Q: The target is an Acb2/Tad1 hairpin domain-containing protein: MDNQHRKIKGYRELSQAEIDLMNEIKAKGAELDELITKLHASQDAITNEFGTGDAEPRRWISIGKTHLQQGLMALTRAVAKPEFF

The starting design is a 69-residue minibinder: GDDDDEEERRLLREAERAAEAYLRSLEGDDDAADEAWSFFTSNLDLNTPEGRRAFDRFWRVFEELLRAQ

Co-folded model of the target and the binder:
Amino acid sequence: MDNQHRKIKGYRELSQAEIDLMNEIKAKGAELDELITKLHASQDAITNEFGTGDAEPRRWISIGKTHLQQGLMALTRAVAKPEFF
Amino acid sequence: GDDDDEEERRLLREAERAAEAYLRSLEGDDDAADEAWSFFTSNLDLNTPEGRRAFDRFWRVFEELLRAQ
Repeated sequence: MDNQHRKIKGYRELSQAEIDLMNEIKAKGAELDELITKLHASQDAITNEFGTGDAEPRRWISIGKTHLQQGLMALTRAVAKPEFF
Repeated sequence: GDDDDEEERRLLREAERAAEAYLRSLEGDDDAADEAWSFFTSNLDLNTPEGRRAFDRFWRVFEELLRAQ
């Protein structure tokens, strides 16, 4: 065995179904990243048209982005089923 | 070879840093959430054995950090 498998007992094999679920989660994350970009662009358009913007909407977009990222990572943890050796 | 081993060691170090960042994000660090998520989107290829090992390392380190608290 080469060094890339450092400890065969040291990692958990994901089933193909679990890999597919993880890839679905990543794909949903990309869609949400796109939505966050659109929300920022909407705020940028307000600033360009009116010469100033309210900081509160941008703050809430950032908070929402963080919650979504954390939620998606929590979902990957549910699939991972951590094990110890 | 040597290049493959070094690349996987780098990926495992990235996974460890991302696990630390994920824990910090749960404690309220928004920039850390972005750091942890970037690892999943940019560094992790679950279609490869290396990616699956890095994914396992991420969660193992996260669990170790939780227990150390």

Where do they meet?

A: The site is mostly helical, spanning target I19 to D33 and S62 to A80, with loop residues such as Y11 and F84 alongside. The binder meets it with three helices and a loop. All structures and binding effects here are computed, not measured experimentally.

Q: What do the binder replacements Y22L, F40V and L44I do?

A: Y22 in helix 1 rests against target Q70 and M73, and F40 in helix 2 against target M73 and T76. The backbones of F40 and loop residue L44 hydrogen-bond to target K26. The variant is predicted to weaken binding. Its placement is uncertain, so contacts cannot explain why.

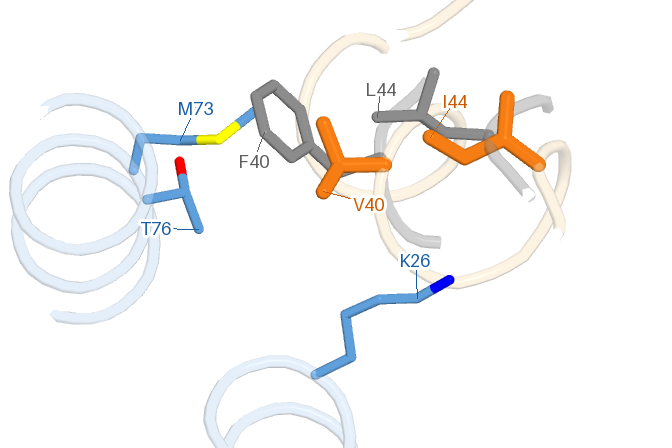
F40V and L44I near target K26, M73 and T76, with old side chains gray, new ones orange and target residues blue. The close-ups each come from a single predicted structure, whose polar contacts are dashed; only those that persist from model to model count as bonds in the text.

Q: What about E8S, L44K and R60K?

A: E8 has no stable target contact, L44 bonds to target K26, and R60 in helix 3 hydrogen-bonds to the backbones of target G10 and E83. Predicted affinity is much lower, with no reliable pose to single out a cause.

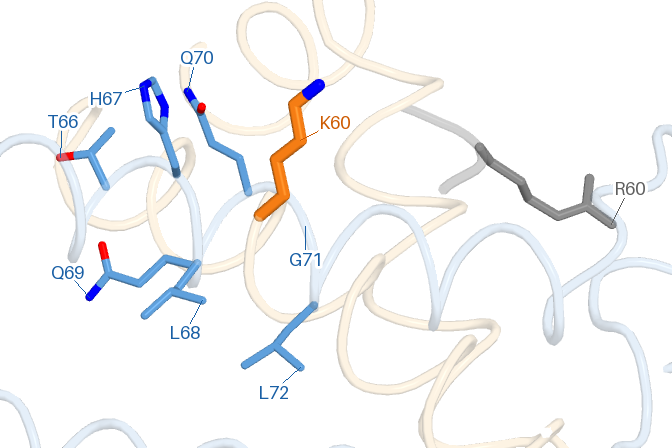
R60K, with the variant laid onto the earlier pose and target T66 through L72 drawn.

Q: And Y22L, L23A and D30P?

A: Y22 touches target Q70 and M73, L23 has no steady partner, and D30 in helix 2 meets target T66. This is predicted to be helpful, and it becomes the parent sequence. L22 keeps target M73, A23 stays uninvolved, and P30 grazes target S62 and T66. Contacts elsewhere are both gained and lost, leaving the reason unclear.

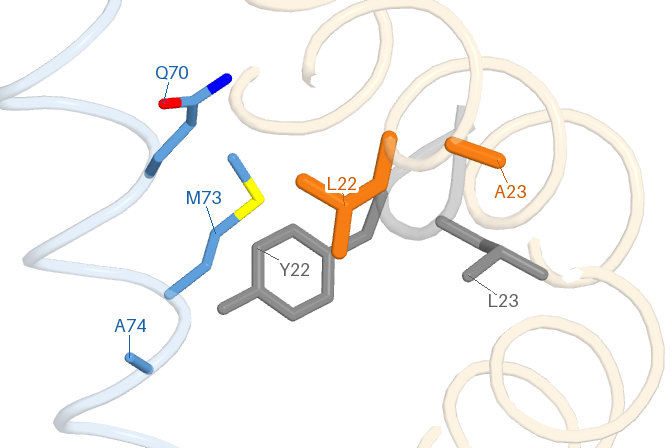
Y22L and L23A near target Q70, M73 and A74.

Q: How do F40V and S42Q fare on that parent sequence?

A: F40 lies against target M73 and T76, while S42 makes no lasting contact. Computed binding goes down sharply. The pose is unresolved, but valine may be too short to fill the ring's space.

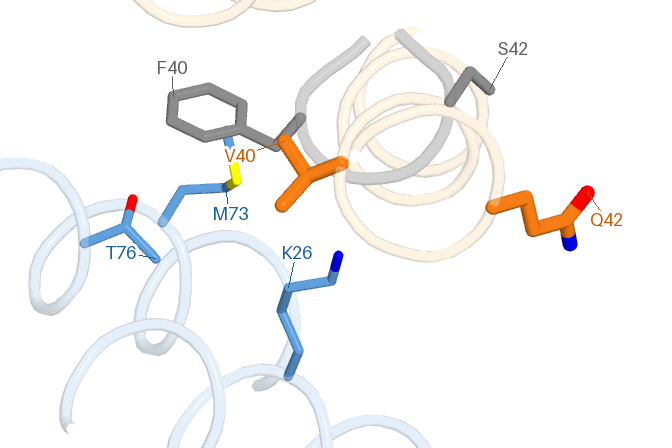
F40V and S42Q near target K26, M73 and T76.

Q: Suppose F40V comes with E27D and L44I?

A: E27 in helix 1 has no steady partner, F40 covers target M73 and T76, and L44 bonds to target K26. The combination is expected to hurt badly, again without a dependable pose. F40V is the recurring suspect, though never tested alone.

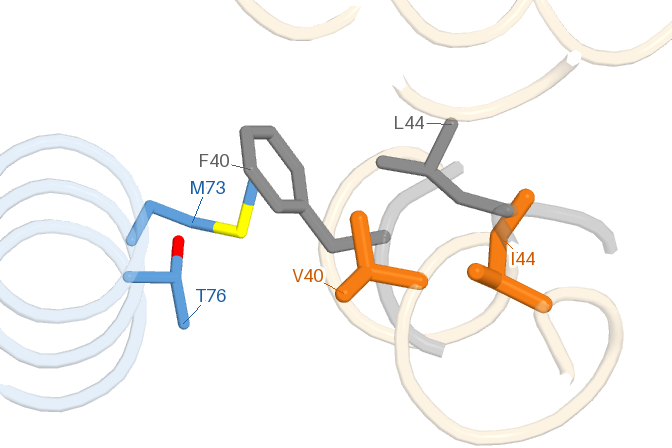
F40V and L44I with target M73 and T76.

Q: What happens with A33I, L44R and L46D?

A: A33 in helix 2 touches target T66, L44 bonds to target K26, and loop residue L46 contacts target L14 and M22. This is predicted to be harmful. I33 additionally reaches target M73, and D46 forms a salt bridge with target K26. Lost hydrophobic packing in the loop, plus R44's positive charge beside that lysine, may outweigh those gains.

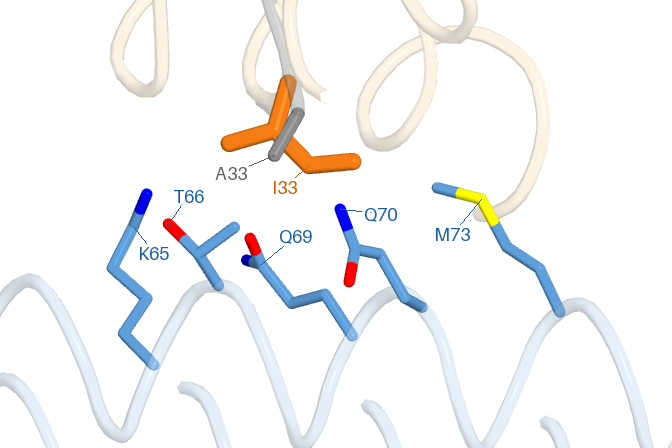
A33I among target K65, T66, Q69, Q70 and M73.

Q: And P30D, F40Y and L46F?

A: P30 brushes target S62 and T66, F40 covers target M73 and T76, and L46 meets target L14 and M22. Computed binding goes up, making this the parent sequence. The restored D30 hydrogen-bonds to target T66. Y40 keeps the ring's packing and adds hydrogen bonds to target T76 and the M73 backbone, while F46 lies against target M22 and K26. Tyrosine plausibly suits a greasy patch with polar groups within reach, but any of the three could contribute.

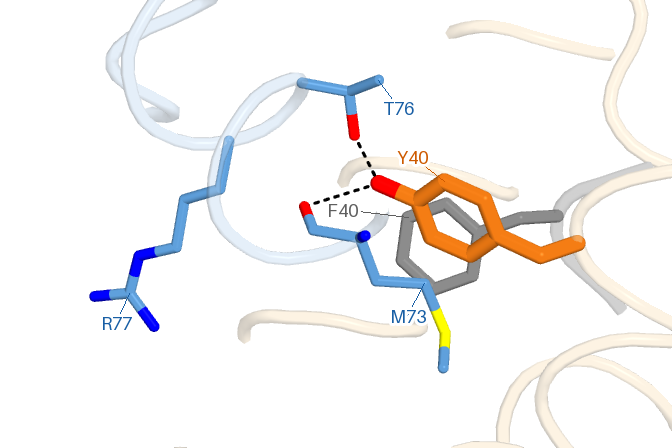
F40Y beside target M73, T76 and R77.

Q: What follows from Y40V and L44I?

A: Y40 has those contacts with target M73 and T76, and L44 bonds to target K26. The pair is predicted to weaken binding greatly. I44 preserves the backbone bond, but V40 retains only contact with target M73, suggesting that the ring's reach and its hydroxyl matter.

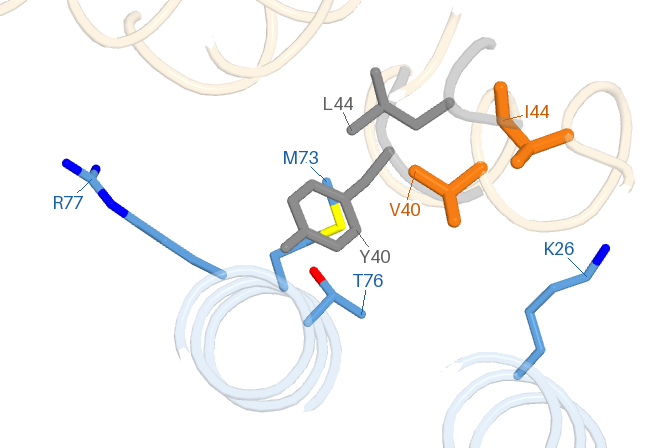
Y40V and L44I near target K26, M73, T76 and R77.

Q: How about D30P, D34A and L44Y?

A: D30 bonds to target T66 and L44 to target K26. D34 in helix 2 makes a salt bridge with target K65 and a hydrogen bond with target Q69. Predicted affinity is far lower, and no clear placement emerges. Alanine cannot make either D34 interaction, which is one possible cause.

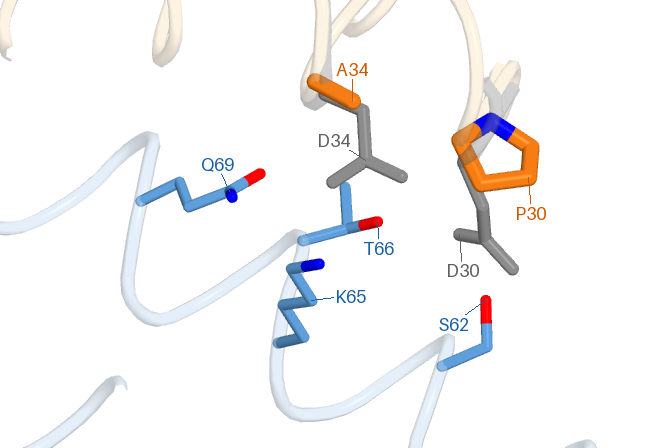
D30P and D34A near target S62, K65, T66 and Q69.

Q: What do W37L and N47Q do?

A: W37 in helix 2 nestles against target G29, Q69, L72 and M73 and hydrogen-bonds to target D33. Loop residue N47 bonds to target N23. These replacements are predicted to be very harmful. The geometry is uncertain, but leucine lacks both tryptophan's broad face and its hydrogen-bond donor.

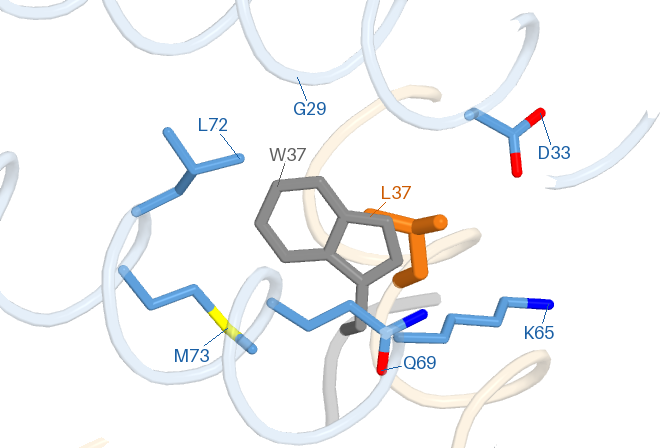
W37L among target G29, D33, Q69, L72 and M73.

Q: And W37Y with D56E?

A: W37 has those same partners, and D56 in helix 3 only skims target Y11, R12 and P82. This is predicted to strengthen binding and becomes the parent sequence. Y37 hydrogen-bonds to target D33 and the G29 backbone while still touching target Q69, L72 and M73. E56 settles against target Y11. The hydroxyl and glutamate's extra reach may both help.

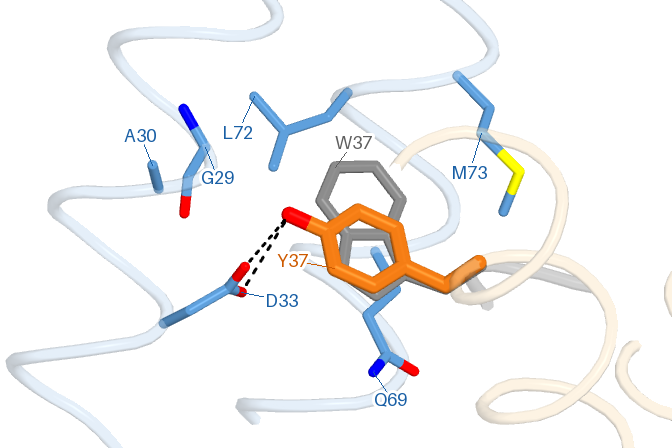
W37Y among target G29, D33, Q69, L72 and M73.

Q: What comes of F46E, E56N and W59Y?

A: F46 now contacts target M22, N23, K26 and T76, E56 meets target Y11, and W59 in helix 3 leans on target M73 and R77. Computed binding drops steeply, although E46 forms a salt bridge with target K26, N56 and Y59 keep their partners, and Y59 bonds to the target M73 backbone. The new polar contacts probably cannot repay the lost aromatic surface.

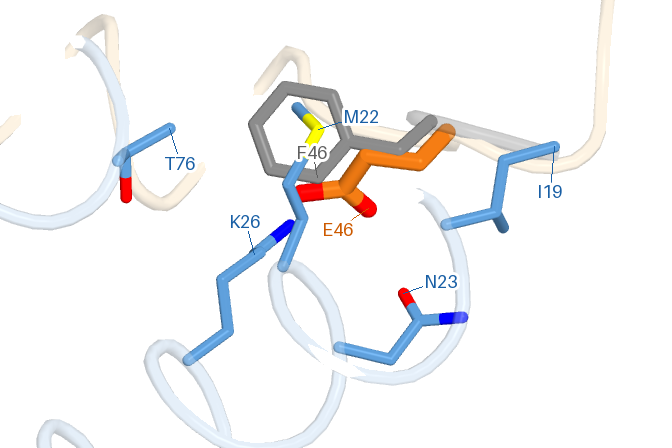
F46E near target I19, M22, N23, K26 and T76.

Q: What about Y37R and R52A?

A: Y37 links target G29 and D33 with the patch around target L72, and R52 in helix 3 touches target L14 and I19. The variant is expected to hurt considerably. There is no trustworthy pose, though arginine's charge may fit poorly in the ring's partly hydrophobic seat.

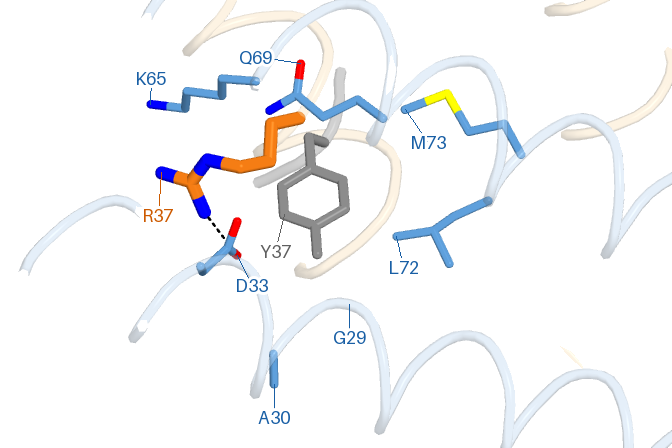
Y37R among target G29, D33, Q69, L72 and M73.

Q: And D30L, Y40W and F46H?

A: D30 bonds to target T66, Y40 engages target K26, M73 and T76, and F46 covers the patch around target M22. Predicted affinity is much lower. L30 touches target S62 and T66, W40 target M73 and T76, and H46 target L14 and M22. The hydrogen bonds from binder positions 30 and 40 vanish, and bulk seems a poor substitute.

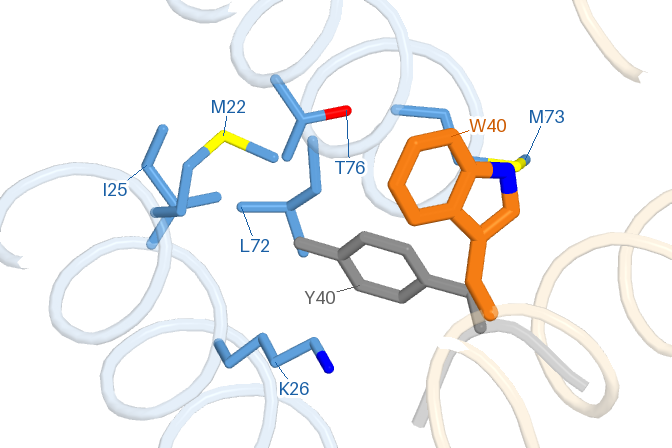
Y40W among target M22, I25, K26, L72, M73 and T76.

Q: How do L44K and R60E compare?

A: L44 bonds to target K26, and R60 now rests on target F84. They are predicted to be strongly harmful. K44 keeps the backbone bond, while E60 loses steady contact. That loss, or lysine's charge near target K26, could be responsible.

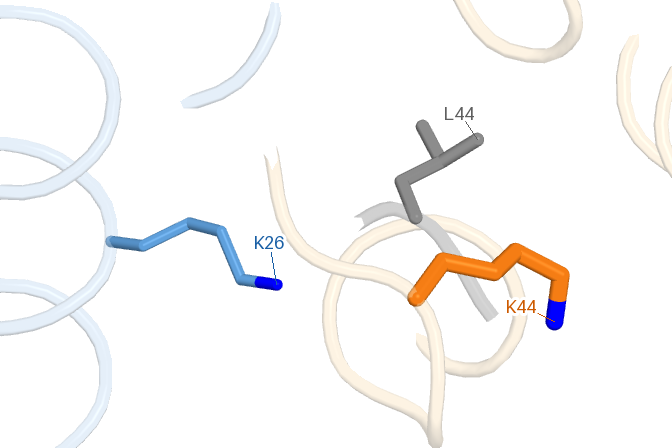
L44K beside target K26.

Q: What do L26R and A33R do?

A: L26 in helix 1 lightly contacts target Q70, and A33 sits against target T66. Computed binding goes down markedly. R26 finds no stable partner. R33 hydrogen-bonds to target T66 and Q69, but binder S25 and D30 lose their bonds to target Q70 and T66, perhaps because the long side chains disturb a close fit.

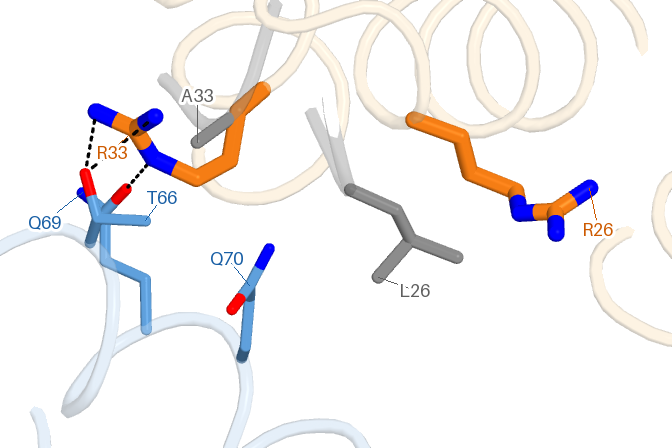
A33R and L26R near target T66, Q69 and Q70.

Q: Which design comes out best overall?

A: The one carrying Y22L, L23A, W37Y, F40Y, L46F and D56E, with a confidently modelled interface and far higher predicted affinity than the start: GDDDDEEERRLLREAERAAEALARSLEGDDDAADEAYSFYTSNLDFNTPEGRRAFERFWRVFEELLRAQ

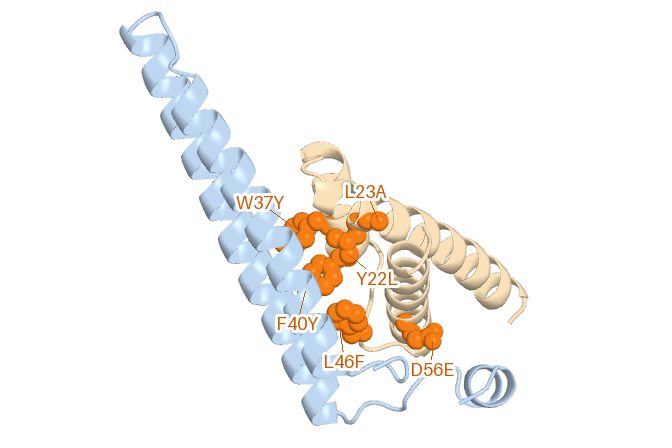
The final complex, with the target pale blue, the binder pale orange and side chains that differ from the start as orange spheres.

Q: What does this target want from a binder?

A: The predictions favor aromatic rings over target M22, L72, M73 and T76: tyrosines at binder 37 and 40, which both pack and hydrogen-bond, supported by F46, F55 and W59. Around them, they favor a small residue at binder 33, hydrogen bonds from S25 and D30, and acidic D34 and E63 facing target K65 and R77. They disfavor variants with aliphatic residues at binder 37 or 40, arginine at 37, tryptophan at 40, acids at 46, or positive charge at 44. Because the replacements come in groups, each preference remains an inference.